An acidic glutamate stands out on a strand of the target, a SnoaL-like domain-containing protein from Enterococcus, where it meets all three CDR loops of the starting nanobody. No experiment lies behind what follows: structures and outcomes alike are model predictions.

Target sequence: MIEKERARRIADEVVTYFLSHDCTDITSQMTFKEVGFTAKVCGPCPERPADLEHFIDMLNTPRDITLENYYVELLGGHQTIHEEKDYYLLGLMIDEATIVFEDDFLTVHLFRKTYGQGN

Starting nanobody: EVQLQASGGGFVQPGGSLRLSCAASGAVVYVNLMGWFRQAPGKEREFVSAIRTRRGETHYYADSVKGRFTISRDNSKNTVYLQMNSLRAEDTATYYCAWLLYSYTTEGAIYWGQGTQVTVSS

Modelled complex:
């Protein structure tokens, strides 16, 4: 229950990244397995996002399991769009990312491991 | 679409060495986990080695290649190498590079390269 809400917010924040760059034809796929949650968010983006390298750097932030309830509460708190704090918080809540921009098409893959003690 | 290009294969005698490389063509890419797989004729594709670069750098090897193969990644983080030493006949296979999301399995691969042939024979 709580883990599915966290996963939804994480994926929604990536959708917000797309929308903030006027990438409005978006496909979002979420998959839940015992090992964890994956998200794939993709769509055409006619112009390469100008802050893509910064987004990537923030997603590279090591995950921090200890305060995730606080991080989720801060993530996307009705502030719309690509705030740098939201990118950093997103990195704190995921384990792996892969990002591709090719032929005016942006694809973001995320993985978040489920710890058996959790939610 | 992302295309991974693996190169550096060839014919080599037992005990010899080869260095494989894998690079992406023309894409802006961020990937945490890259690896090598191999497939001999009539067999399933199997994991060889992976390198993970989130939270530092971690190297993974199949038991059959530990101590003989070394995986590395250059500063661009989009090119991965496999140094293969002390090659044996059983290393003969088509070698594939892959970008992986979270696991070192074929199911965990999100993009595959075209293979490069390695043949170890007298």
């Amino acid at each position: 229950m709580i883990e599915k809400e966290r996963a939804r917010r994480i994926a929604d924040e990536v959708v917000t990244y797309f929308l903030s760059h006027d990438c409005t034809d978006i496909t979002s796929q979420m998959t839940f397995k015992e090992v964890g949650f994956t998200a794939k968010v993709c769509g055409p983006c006619p112009e390469r996002p100008a802050d893509l390298e910064h987004f990537i750097d923030m997603l590279n932030t090591p995950r921090d399991i200890t305060l995730e309830n606080y991080y989720v509460e801060l993530l996307g708190g009705h502030q719309t769009i690509h705030e740098e704090k939201d990118y950093y918080l997103l990195g704190l809540m995921i384990d792996e990312a892969t990002i591709v921009f090719e032929d005016d098409f942006l694809t973001v893959h995320l993985f978040r491991k489920t710890y058996g003690q959790g939610n | 679409e992302v295309q991974l290009q693996a190169s550096g294969g060839g014919f080599v005698q037992p005990g010899g060495s080869l260095r494989l490389s894998c690079a992406a063509s023309g894409a802006v890419v961020y990937v945490n986990l890259m690896g090598w797989f191999r497939q001999a004729p009539g067999k399933e594709r199997e994991f060889v080695s992976a390198i993970r670069t989130r939270r530092g750098e971690t190297h993974y090897y199949a038991d059959s290649v530990k101590g003989r193969f070394t995986i590395s990644r250059d500063n661009s983080k989009n090119t991965v190498y496999l140094q293969m030493n002390s090659l044996r006949a059983e290393d003969t296979a088509t070698y594939y590079c892959a970008w992986l999301l979270y696991s070192y399995t074929t199911e965990g691969a999100i993009y595959w390269g075209q293979g490069t042939q390695v043949t170890v024979s007298s």

Numbering is sequential along each chain, not an antibody scheme. The glutamate is target E96. Every substitution is in the binder and is compared with the baseline, the best design so far.

## Trial 1: I110V/Y111L

Is the I110V/Y111L variant going to bind the target worse?

Prediction: Yes, worse. In CDR3, I110 rests on target T98 and H109, and Y111 on target V100. Valine reaches only H109, and leucine makes no lasting contact. Both may be too short, though their effects cannot be separated.

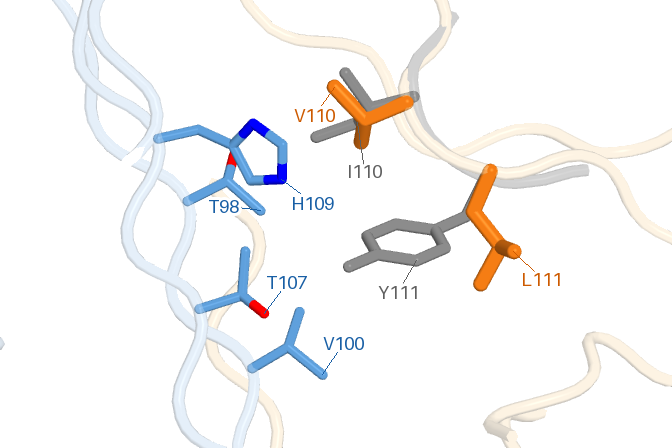
I110V/Y111L near target T98, V100 and H109, with old side chains gray, new ones orange and target residues blue. Dashes in these pictures mark polar contacts in a single prediction; the text goes by what most predictions agree on, which may be fewer bonds.

## Trial 2: Y30K

Is Y30K worth synthesizing for tighter binding?

Prediction: Probably not; binding looks unchanged. In CDR1, Y30 touches target I56, N60 and A97, hydrogen-bonding to N60. Lysine keeps only the I56 contact and the backbone pairing with target I99, so the ring seems dispensable. The baseline keeps tyrosine.

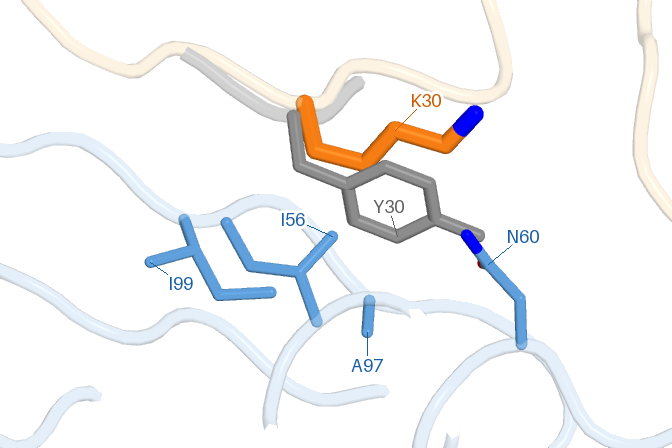
Y30K near target I56, N60, A97 and I99.

## Trial 3: V28M

Does V28M improve, impair or maintain binding?

Prediction: It likely maintains it. V28 in CDR1 only grazes target R48 and F101. The longer methionine reaches target R48 and E53 and pairs its backbone with F101, but these contacts bring no clear benefit, and valine stays.

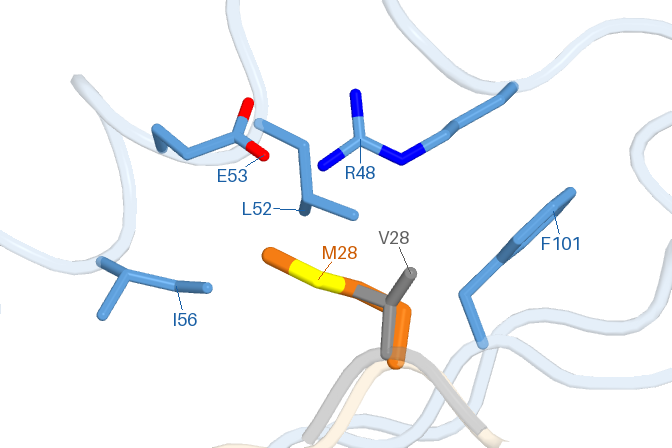
V28M near target R48, E53 and F101.

## Trial 4: V31A

Will V31A bind worse?

Prediction: No, about equally. Alanine gives up most of this CDR1 valine's contact with target T98, while binder Y102 gains a hydrogen bond to target K33. The T98 contact may be minor or compensated for. The baseline is unchanged.

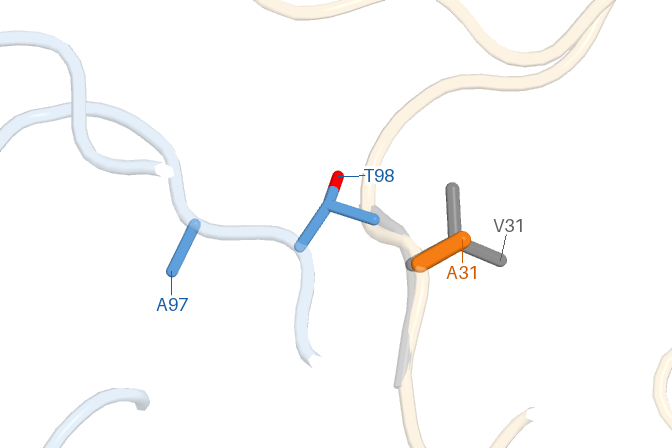
V31A near target A97 and T98.

## Trial 5: L101T

If tighter binding is the goal, is L101T worth making?

Prediction: No, it probably binds worse. L101 in CDR3 nestles among target T38, E96, H109, L110 and F111. The shorter, more polar threonine merely brushes E96 and F111, presumably leaving this pocket underfilled.

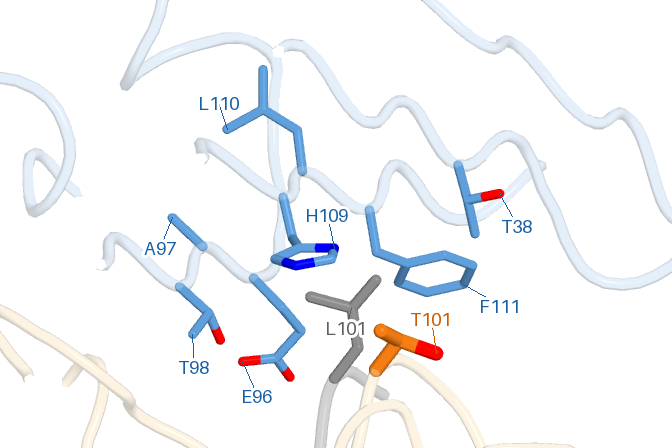
L101T near target T38, E96, H109, L110 and F111.

## Trial 6: Y102P

Would you expect Y102P to improve, impair or maintain binding?

Prediction: It likely impairs it severely. Y102 in CDR3 lies against target V35, T38 and F111. With proline, the model finds no reliable binding arrangement. Losing the aromatic ring, constraining the loop's backbone, or both could be responsible.

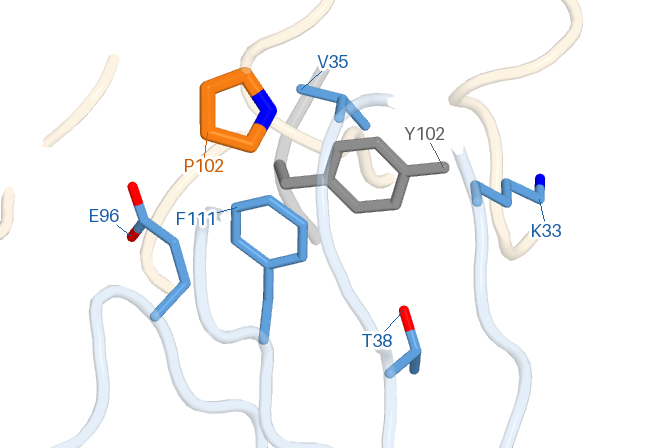
Y102P near target V35, T38 and F111.

## Trial 7: I110N

Is I110N going to weaken binding?

Prediction: Yes, it binds worse. Polar asparagine hardly meets target T98 and H109, where isoleucine sits snugly. Together with the valine variant, this suggests that the position needs enough nonpolar bulk to span both.

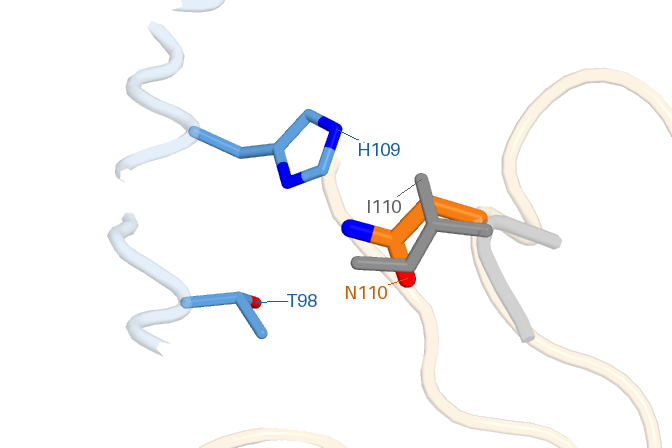
I110N near target T98 and H109.

## Trial 8: R52K/L101F

Is R52K/L101F worth synthesizing for a tighter binder?

Prediction: No, it probably binds worse. In the baseline, R52 in CDR2 forms a salt bridge with target E96, and L101 fills its pocket. The variant cannot be placed with confidence. Lysine might miss the glutamate or phenylalanine might crowd the pocket, but neither is tested alone.

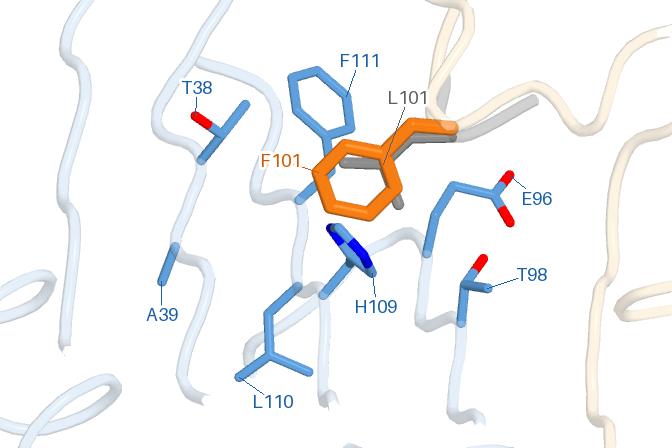
L101F near target T38, E96, H109 and F111.

## Trial 9: L101Q/Y111F

Does L101Q/Y111F improve, impair or maintain binding?

Prediction: It likely impairs it. Glutamine keeps leucine's contacts with target T38 and F111 and hydrogen-bonds to the target L110 backbone, but loses E96 and H109. Phenylalanine at binder position 111 leaves target V100 and only skims H109. Either loss could matter.

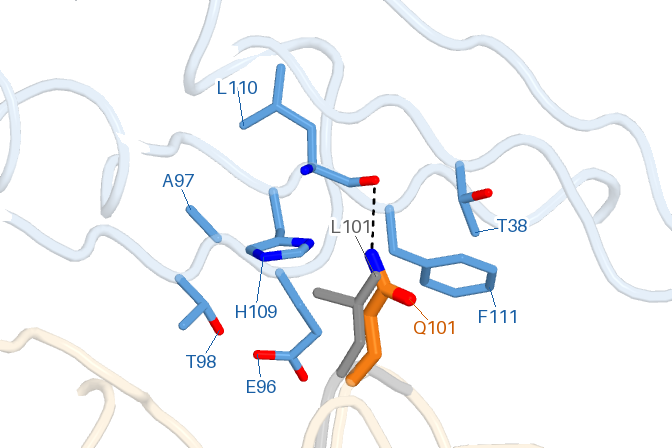
L101Q near target T38, H109, L110 and F111.

## Trial 10: R54K

Will R54K bind the target worse?

Prediction: No, better. R54 in CDR2 hydrogen-bonds to the backbone of target L59, T61 and D95. Lysine bonds to that of T61, G91 and I94, and its compact charged tip may fit better among these carbonyl oxygens. Binder N32 also gains backbone pairing with target A97. R54K joins the baseline.

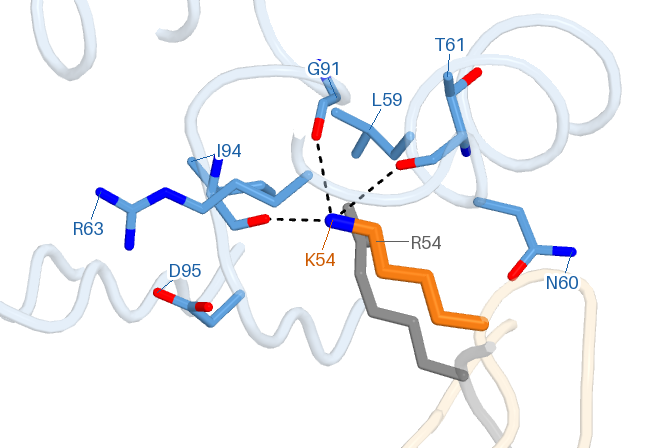
R54K near target L59, T61, G91, I94 and D95.

## Trial 11: Y30Q/L101A

Is Y30Q/L101A worth making for tighter binding?

Prediction: No, it probably binds far worse. Glutamine preserves tyrosine's hydrogen bonds to target N60 and I99, with less packing. Alanine nearly vacates the leucine pocket, and binder V29 loses target L52, I56 and I99. The earlier single substitutions make L101A the likelier cause, though it is not isolated here.

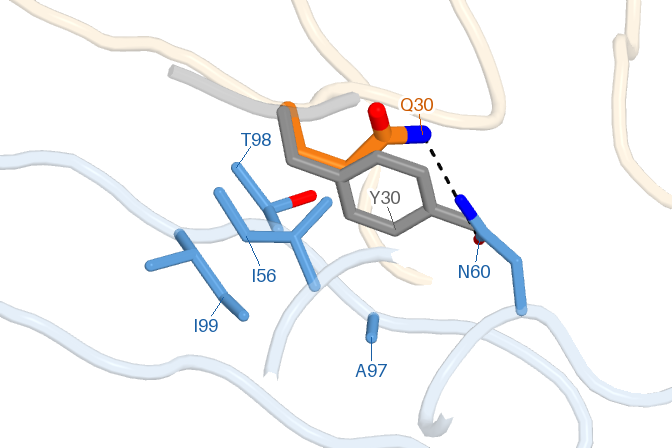
Y30Q near target I56, N60, A97 and I99.

## Trial 12: R55G/Y102F

Should R55G/Y102F improve, impair or maintain binding?

Prediction: It likely improves it. Glycine in CDR2 drops arginine's contact with target P62 but still bonds to target N60 through its backbone. Phenylalanine, like tyrosine in this baseline, touches target K33, T38 and F111. Binder K54 gains contacts with target L59 and D95, perhaps because glycine lets the loop settle. Neither substitution can take sole credit, and both are carried forward.

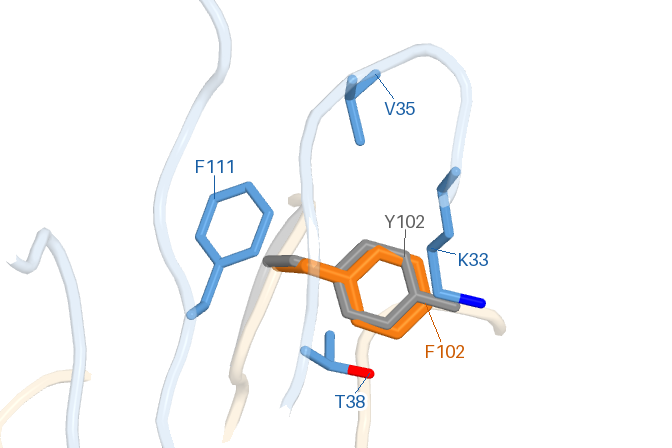
Y102F near target K33, T38 and F111.

## Trial 13: N32S

Is N32S going to bind worse?

Prediction: No, better. Like asparagine, serine in CDR1 hydrogen-bonds to target E96 and the A97 backbone, though it packs less on E96. A smaller polar group may sit more easily here, but the contacts alone do not explain the gain. N32S enters the baseline.

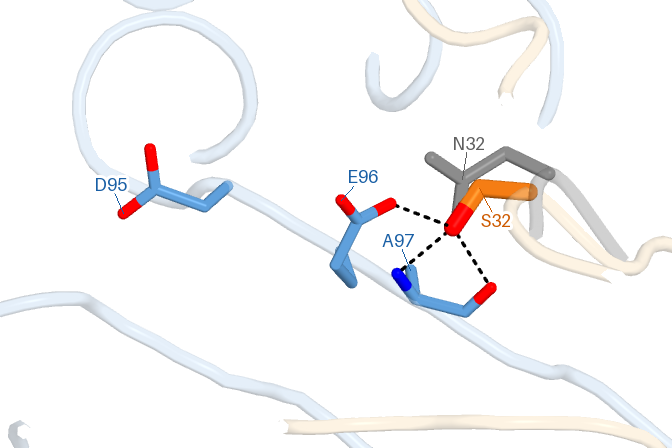
N32S near target E96 and A97.

## Trial 14: Y30M/K54E

Would Y30M/K54E be worth synthesizing to tighten binding?

Prediction: No, it probably binds far worse. Methionine keeps target I56, A97 and I99 but loses N60. Glutamate trades lysine's bonds to the backbone of target L59, T61, G91 and I94 for a bond to N60. Carbonyl oxygens offer a negative charge no partner, and position 30 tolerates lysine, so K54E is the stronger suspect.

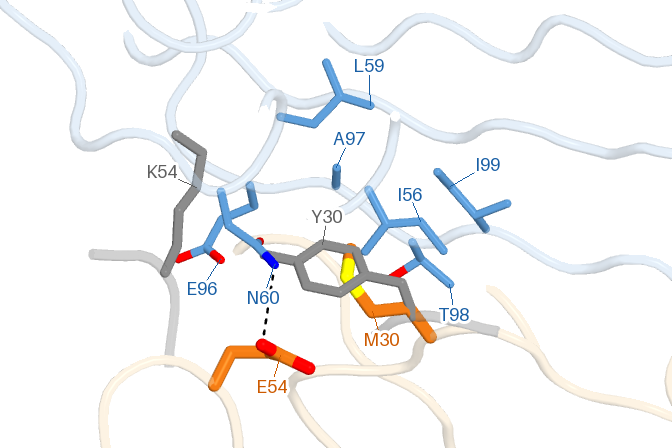
Y30M/K54E near target I56, L59, N60 and A97.

## Trial 15: S32R

Does S32R improve, impair or maintain binding?

Prediction: It likely impairs it greatly. Arginine might seem a natural partner for target E96, yet it loses serine's hydrogen bonds to E96 and A97 and makes only glancing contacts. Binder V29 also leaves target L52 and I56, suggesting that the bulk displaces CDR1.

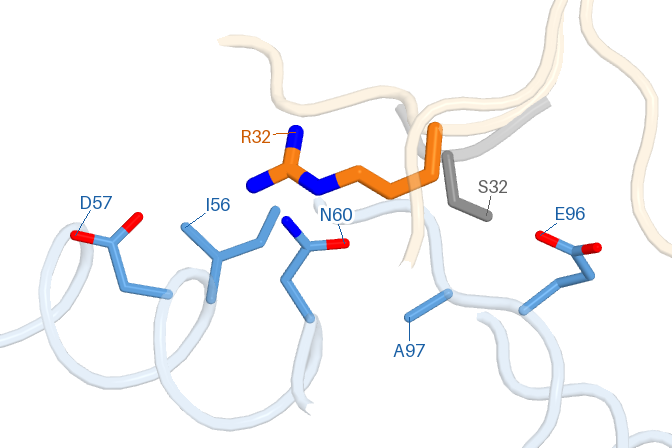
S32R near target N60, E96 and A97.

## Trial 16: S32R/L33R

Will S32R/L33R bind worse?

Prediction: Yes, far worse. Both arginines form salt bridges with target E96, which binder L33 previously just leaned on. However, position 32 again loses its bonds to target A97, and binder V29 loses its packing on target I99. Charge pairing apparently cannot make up for a disturbed CDR1.

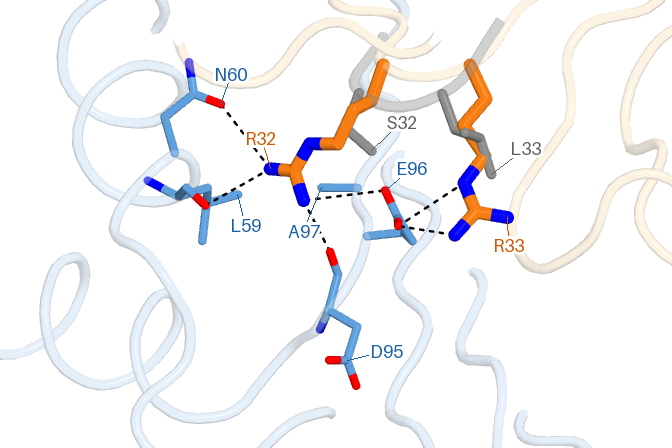
S32R/L33R near target D95, E96 and A97.

## Trial 17: F102H

Is F102H worth making for tighter binding?

Prediction: Probably not; binding looks unchanged. Histidine touches target K33, T38 and F111 just as phenylalanine does, although binder Y111 slips off target V100. A flat ring seems sufficient even when polar. Phenylalanine stays.

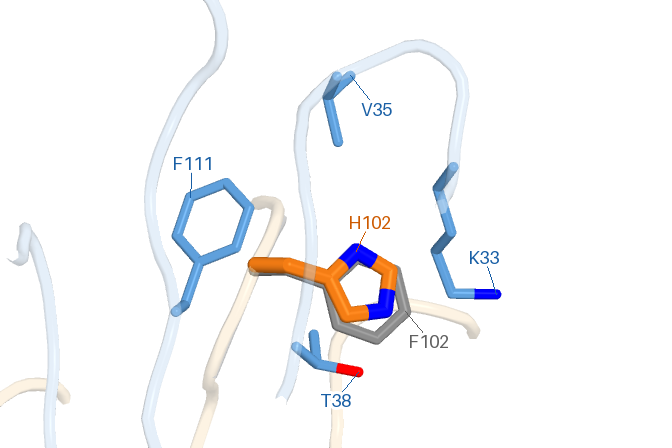
F102H near target K33, T38 and F111.

## What the target wants

The best design is that of trial 13. It carries N32S/R54K/R55G/Y102F and is predicted to bind far better than the starting nanobody, with a confidently modelled interface.

Final nanobody: EVQLQASGGGFVQPGGSLRLSCAASGAVVYVSLMGWFRQAPGKEREFVSAIRTKGGETHYYADSVKGRFTISRDNSKNTVYLQMNSLRAEDTATYYCAWLLFSYTTEGAIYWGQGTQVTVSS

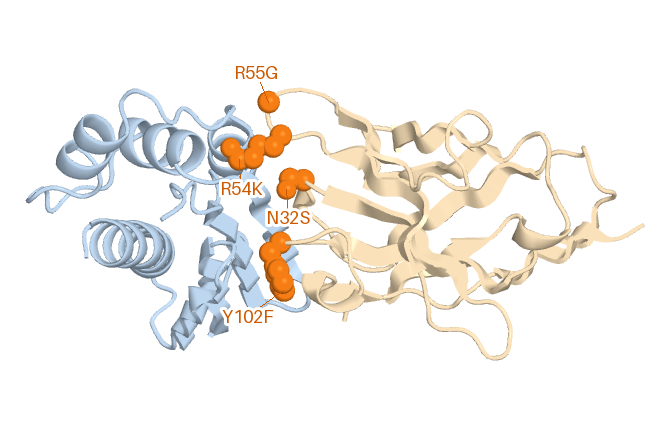
The final complex, with the target pale blue, the binder pale orange and side chains that differ from the start as orange spheres.

The predictions favor a CDR1 whose backbone pairs with the target strand at A97, I99 and F101, with a small polar serine at binder position 32 bonding to target E96. Binder positions 28, 30 and 31 tolerate the single substitutions tried. In CDR2, they favor lysine at 54 among the target's backbone carbonyls, with R52 retained against target E96 and glycine accepted at 55.

In CDR3, the favored side chains are leucine at 101 in the pocket by target T38, H109 and F111, an aromatic ring at 102, and isoleucine at 110 across target T98 and H109. The models argue against arginine at 32, proline at 102, smaller or polar replacements at 101 and 110, and probably a negative charge at 54.